# Mutations in a minibinder against a Rhodospirillales DUF393 domain-containing protein

The target is a DUF393 domain-containing protein from Rhodospirillales.

Target sequence: MRLLRDDAGADAGDFAALNRATAEAGPGEEEISAPDLAIVVFSGVASLAWLRVLRPGFRHCFALLRSKGEWLYYDPMSHYTFTGVIGAYPVLPLLRVFRARGMRALLVHPDRPPRIAQAWRFYTCVEAVKRVLGLQEPWVLTPWQLYRRLARRRAVRVTRRIP

Starting binder sequence: DEEREIRRYVRRIRFLRRKKRRAKRRKDASDEEILKIKHDLMRVYAAMYKKFGKNGDLVELLLELFIDAIFV

Co-folded model of the target and the binder:
């Protein structure tokens, strides 16, 4: 037996039940695990010296992605893309901790993934964030440009004070 | 007890954060060493979240520790 099995009772009935469940799954099953919300964070930290020519506060960007109430940290760094599960948190506390550190953070709804293969592009933090958000913005190349585009398009800017 | 265990997690995260800060200051640590410390920080944070994440009184603490894990 090549695969370990902890239930010796598994049999053809189990496969038939799985096949029926798969055949009965509707189109909605493809969308269950997709992120339904994102927070894009803009930082003034430059990992490379030449990045200091970019607008102050907009030298790096990364994203938090929510799926089924759980947030994933996605940070495309210069030498490694760091990912990590954060947990189930409300949106406002997450925005507050980044803003308390002086960063701009935008709440956005990711687009549907493109249906065709995407063109080859240089890997930058902006390109990585565009890719995970499904954004088709070929002329958005810098974090400042991304910030402006997201702020105009569909960003929800949560105020620090709620009336 | 529960309070003692929470303090243990906080102390460990604080220790790792200090270790990362010292390594960055000395500039003798490779980028790989600093990344390993960041992974350790996130691992300890994740373990703490797994045990205490449902406790609403700890939300602000857990978020501050998450931020400490990713920023130094």
């Amino acid at each position: 037996m090549r695969l370990l099995r902890d239930d010796a009772g598994a049999d053809a009935g189990d496969f038939a039940a799985l096949n029926r469940a798969t055949a009965e799954a509707g189109p909605g099953e493809e969308e269950i695990s997709a992120p339904d919300l994102a927070i894009v964070v803009f930082s003034g930290v430059a990992s490379l010296a030449w990045l200091r020519v970019l607008r102050p506060g907009f030298r790096h960007c990364f994203a938090l992605l929510r799926s089924k109430g759980e947030w994933l940290y996605y940070d495309p760094m210069s030498h490694y893309t760091f990912t990590g599960v954060i947990g189930a948190y409300p949106v406002l506390p997450l925005l507050r901790v980044f803003r308390a550190r002086g960063m701009r953070a935008l709440l956005v709804h990711p687009d549907r993934p493109p249906r065709i293969a995407q063109a080859w592009r240089f890997y930058t933090c902006v390109e990585a964030v565009k890719r995970v958000l499904g954004l088709q913005e070929p002329w958005v190349l810098t974090p400042w440009q991304l910030y402006r585009r997201l702020a105009r398009r569909r960003a929800v800017r949560v105020t620090r004070r709620i009336p | 007890d529960e309070e003692r265990e929470i303090r243990r997690y906080v102390r460990r995260i604080r220790f790792l954060r200090r270790k990362k800060r010292r390594a960055k200051r000395r500039k003798d640590a490779s980028d790989e060493e600093i990344l390993k410390i960041k992974h350790d920080l996130m691992r300890v944070y994740a373990a703490m979240y797994k045990k205490f994440g449902k406790n609403g009184d700890l939300v602000e603490l857990l978020l501050e520790l998450f931020i400490d894990a990713i920023f130094v």

All structures and binding outcomes described here are computational predictions, and none has been measured.

## Phe71 to Gln

Binder Phe71, in the loop after helix 3, packs against target Phe62, Phe98 and Met103. The Gln variant's predicted affinity rises above that of the starting design, and it becomes the current lead. Gln71 hydrogen-bonds to target Arg101, the pose shifts, and binder Lys38 and Phe66 gain packing on target Tyr73 and Phe98, respectively. The new bond and the resettled pose may together outweigh the lost hydrophobic contacts.

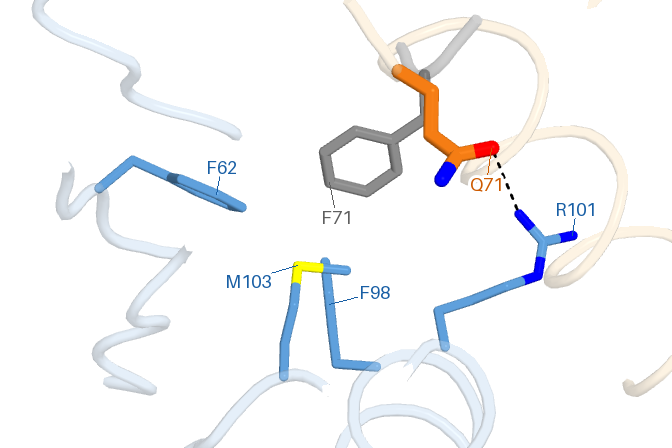
Phe71 to Gln beside target Phe62, Phe98, Arg101 and Met103, with the old side chain gray, the new one orange and target residues blue. In every panel, a dashed line is a polar contact in that particular model; the text follows the consensus of the predictions, so the two can differ.

## Lys38 to Arg

Binder Lys38, on helix 2, hydrogen-bonds to target Tyr73, forms a salt bridge with Asp75 and packs on Tyr73 and Phe82. Modelled binding strength for the Arg variant seems far lower than for the current lead, so Lys stays. Arg keeps both polar interactions, but the pose shifts, separating binder Leu35 from target Phe82 and binder Leu62 from target Tyr89. The larger guanidinium group may fit only at the expense of packing elsewhere.

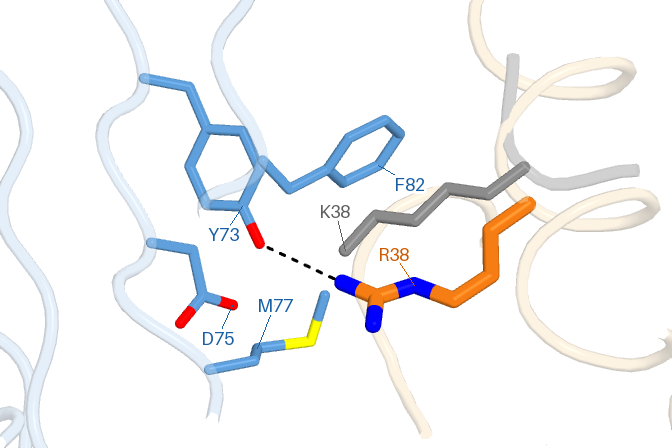
Lys38 to Arg with target Tyr73, Asp75, Met77 and Phe82.

## Ala46 to Gln

Binder Ala46, on helix 2, has no steady target contact. Gln here is predicted to enhance affinity, and the current lead now carries both Gln46 and Gln71. The pose shifts, and Gln46 hydrogen-bonds to the backbone of target Val85, although binder Ile70 loses contact with target Phe98. The longer side chain probably helps by reaching a strand backbone that Ala cannot engage.

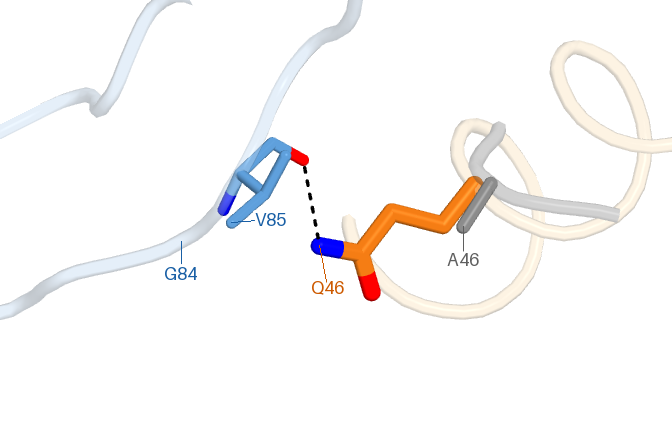
Ala46 to Gln with target Gly84 and Val85.

## Glu32 to Ala

Binder Glu32, also on helix 2, makes no lasting contact with the target. Once Ala is in the sequence, affinity is expected to be about the same, and the mutation is not kept. Ala likewise stays clear of the target, which probably explains the tolerance.

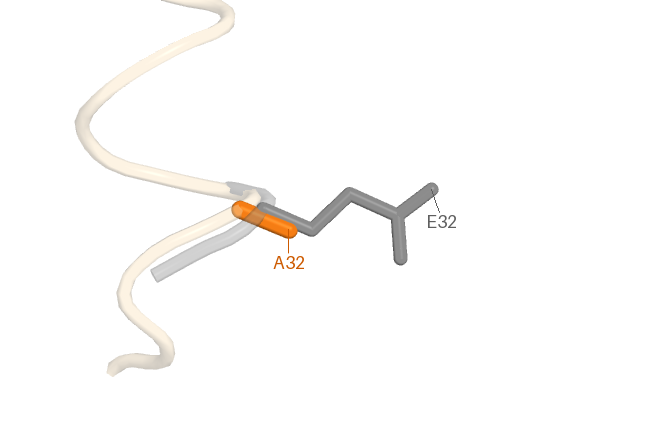
Glu32 to Ala, with no target residue near enough to draw.

## His39 to Leu

Binder His39, on helix 2, rests on target Tyr80 and Phe82. In the model, Leu appears to impair binding severely and is rejected. It retains only the Phe82 contact, a small change that does not account for so large a drop. The site may prefer a side chain with a polar group.

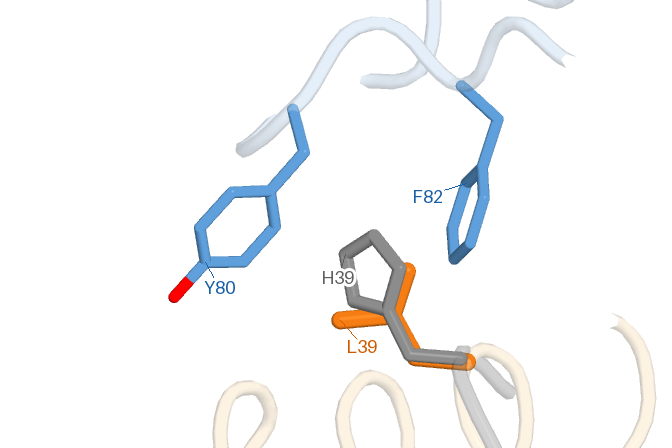
His39 to Leu with target Tyr80 and Phe82.

## Phe66 to Met

Binder Phe66, on helix 3, packs against target Tyr73, Ile86 and Phe98. What Met does to predicted binding is essentially nothing, and the current lead stands. Met keeps the Ile86 and Phe98 contacts but not Tyr73, while binder Met42 gains contact with target Ile86. A flexible hydrophobic chain seems an adequate substitute for the ring.

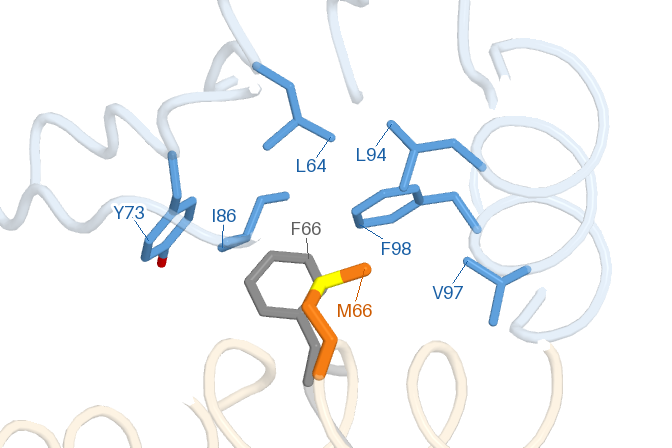
Phe66 to Met with target Leu64, Tyr73, Ile86, Leu94, Val97 and Phe98.

## Ile70 to Asp

Binder Ile70, at the end of helix 3, lies against target Phe62 and Tyr73. The Asp variant's computed affinity sinks far below that of the current lead, and Ile stays. Asp hydrogen-bonds to Tyr73 but leaves Phe62 and sits near target Asp75, and binder Leu63 and Phe66 also lose some packing. Charge repulsion and lost hydrophobic contact probably outweigh the new bond.

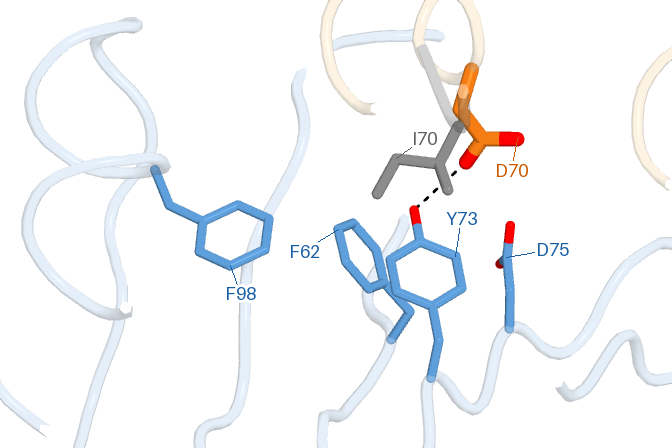
Ile70 to Asp with target Phe62, Tyr73, Asp75 and Phe98.

## Glu64 to Lys

Binder Glu64, on helix 3, forms a salt bridge with target Arg101. Predicted binding strength for the Lys variant seems level with the current lead, which is retained. Lys only grazes target Val97 and Arg101. The bridge may be dispensable because binder Asp68 and Gln71 also engage that arginine.

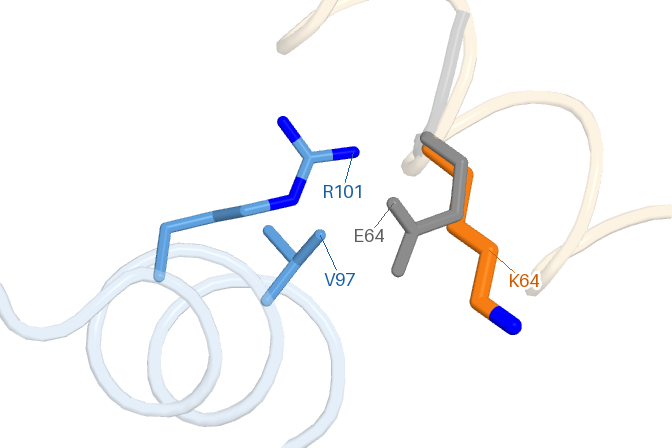
Glu64 to Lys with target Val97 and Arg101, the old binder overlaid on the new pose.

## His39 to Gln

This candidate places Gln where binder His39 contacts target Tyr80 and Phe82. It is predicted to preserve affinity and is not adopted. Like Leu, Gln packs only on Phe82, so losing Tyr80 cannot alone explain the Leu result. Polarity is a more plausible difference.

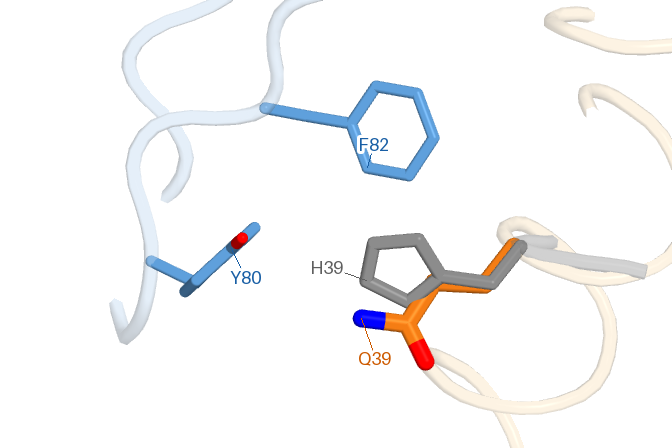
His39 to Gln with target Tyr80 and Phe82.

## Lys38 to Trp

In the current lead, binder Lys38 bonds to target Tyr73 and Asp75 and packs on Tyr73, Met77 and Phe82. With Trp in its place, affinity is expected to be lower, so Lys remains. The pose shifts, and Trp packs on Tyr73 and Phe82 and hydrogen-bonds to the target Thr83 backbone, while binder Met42 loses Phe82. These contacts seem to compensate only partly for the polar interactions of Lys.

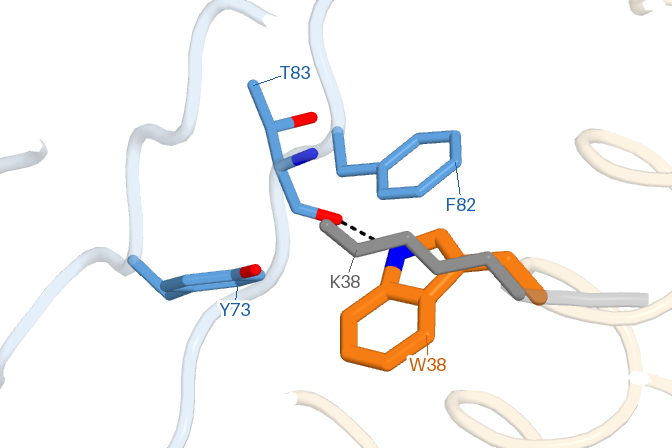
Lys38 to Trp with target Tyr73, Phe82 and Thr83, the old binder overlaid on the new pose.

## Phe66 to Asn

Here Asn replaces the binder ring that sits among target Tyr73, Ile86 and Phe98. It appears to weaken predicted binding drastically and is discarded. The model cannot place this variant reliably, so its contacts are unknown. Given that Met is tolerated, a short polar side chain probably fails to fill this hydrophobic site.

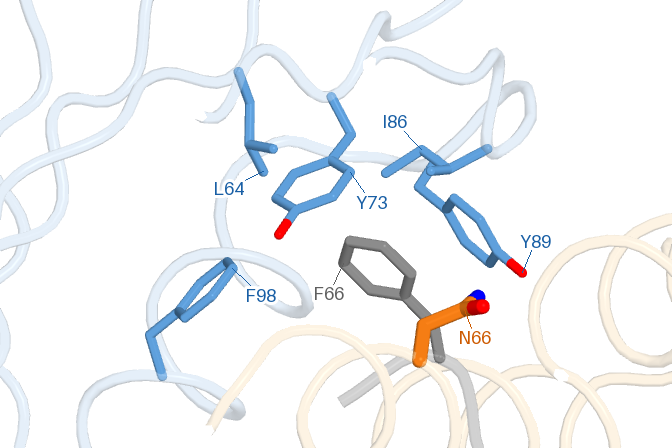
Phe66 to Asn, overlaid on the earlier design's pose, with target Leu64, Tyr73, Ile86, Tyr89 and Phe98.

## Lys38 to Ile

This candidate substitutes Ile for binder Lys38, which touches target Tyr73, Asp75, Met77 and Phe82. Its effect on modelled binding is to reduce it sharply, and the current lead is unchanged. Ile holds no steady target contact, and binder Tyr49 loses its packing on target Tyr89. Together with Arg and Trp, this suggests that the site depends on the reach, slim shape and charge of Lys in combination.

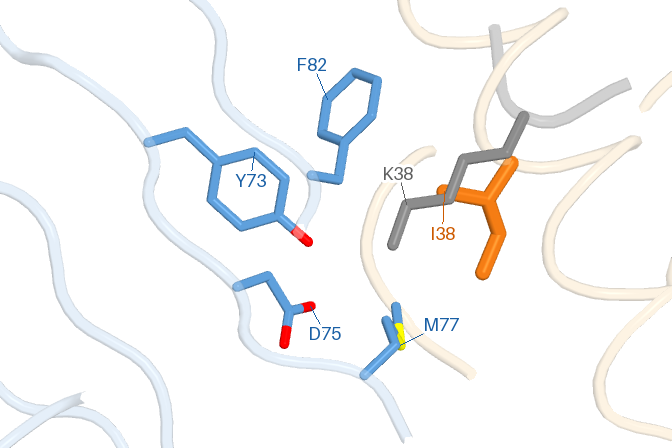
Lys38 to Ile with target Tyr73, Asp75, Met77 and Phe82.

## His39 to Lys

Lys now replaces binder His39 beside target Tyr80 and Phe82. The variant's predicted affinity stays about level with the current lead, and His is kept. Lys packs on both rings, probably through its methylene chain, and its tolerance fits a preference for side chains with a polar group.

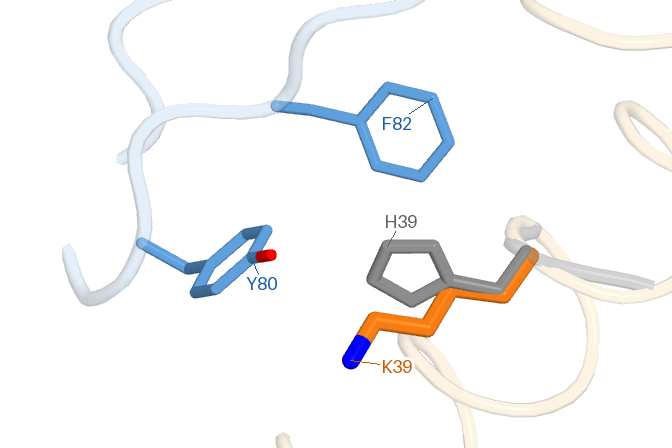
His39 to Lys with target Tyr80 and Phe82, the old binder overlaid on the new pose.

## Tyr49 to Gln

Binder Tyr49, on helix 2, packs on target Gly87 and Tyr89 and hydrogen-bonds to the Ala88 backbone. Computed binding strength for the Gln variant seems comparable to that of the current lead, which stays in place. Gln merely brushes target residues Ile86 to Tyr89, suggesting that the Tyr contacts contribute little.

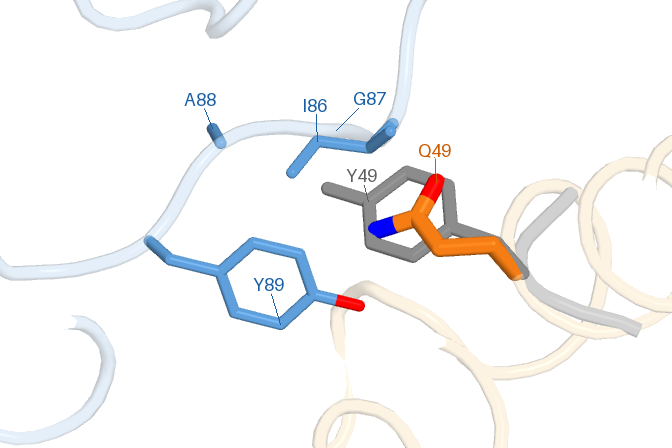
Tyr49 to Gln with target Ile86, Gly87, Ala88 and Tyr89.

## Leu62 to Tyr

Binder Leu62, on helix 3, packs against target Tyr89. Tyr here is predicted to reduce affinity greatly and is rejected. It still contacts Tyr89, while binder Lys38 loses packing on target Tyr73. The contacts do not clearly explain the loss, though the larger ring may disturb how the helices sit.

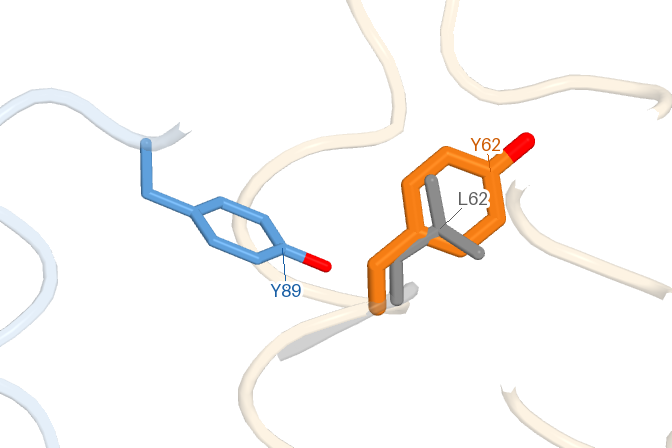
Leu62 to Tyr with target Tyr89, the old binder overlaid on the new pose.

## Leu63 to Trp

Binder Leu63, on helix 3, nestles among target Tyr89, Pro93, Leu94 and Val97. Once Trp is introduced, affinity is expected to be much lower, so Leu stays. Trp touches the same residues, and binder Lys38 again loses packing on target Tyr73. The cause is not evident from the contacts, but the indole may be too bulky for this site.

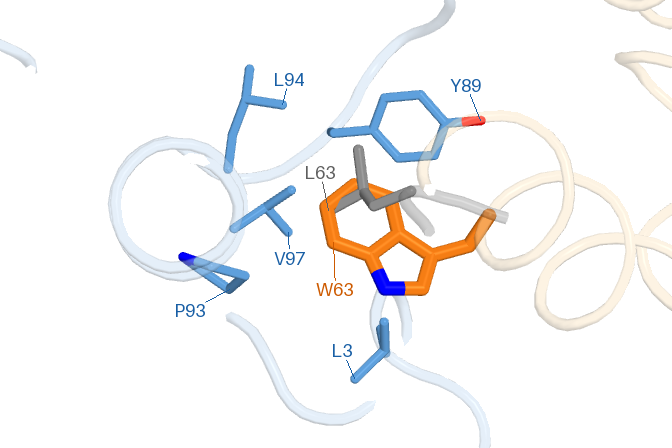
Leu63 to Trp with target Leu3, Tyr89, Pro93, Leu94 and Val97.

## Glu64 to Met

Met here replaces binder Glu64, the salt-bridge partner of target Arg101. It appears to have no appreciable effect on predicted binding and is not carried forward. Like Lys, Met makes only glancing contact with target Val97 and Arg101, further suggesting that this bridge is optional.

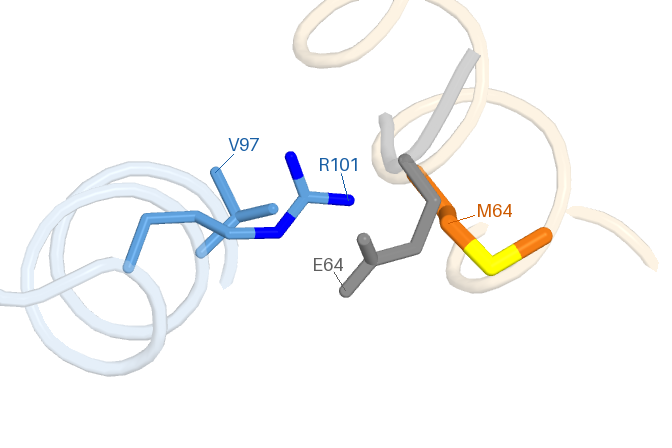
Glu64 to Met with target Val97 and Arg101.

## Final design and interface preferences

The best design carries Phe71 to Gln and Ala46 to Gln. Its interface is modelled with confidence, and its predicted binding is far stronger than that of the starting design.

Final binder sequence: DEEREIRRYVRRIRFLRRKKRRAKRRKDASDEEILKIKHDLMRVYQAMYKKFGKNGDLVELLLELFIDAIQV

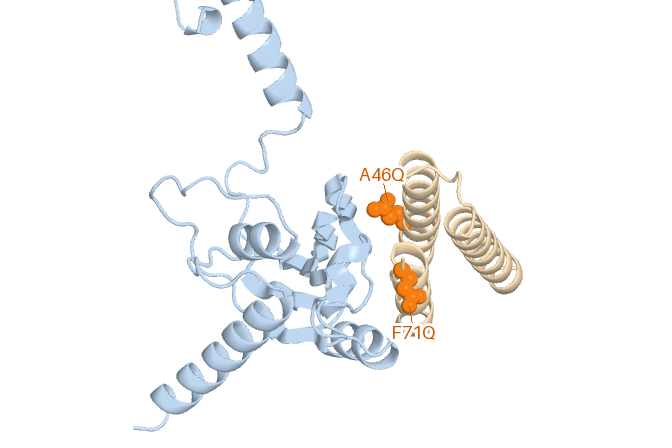
The final complex, with the target pale blue, the binder pale orange and the side chains that differ from the start as orange spheres.

The predictions favor a binder that lays helix 2 along the target's strands and presses helix 3 onto a hydrophobic surface that includes target Ile86, Tyr89, Leu94, Val97 and Phe98. On helix 2, they favor Lys38 reaching target Tyr73 and Asp75, a polar-tipped His, Gln or Lys at position 39 against target Phe82, and Gln46 bonding to the target Val85 backbone. On helix 3, they favor Leu at positions 62 and 63, Phe or Met at 66 and Ile at 70, followed by Gln71 bonding to target Arg101. Binder positions 32, 49 and 64 tolerate the substitutions tried.

The predictions argue against Arg, Trp or Ile at binder position 38, Leu at 39, large aromatic rings at 62 and 63, a short polar residue at 66, and a negative charge at 70, close to target Asp75.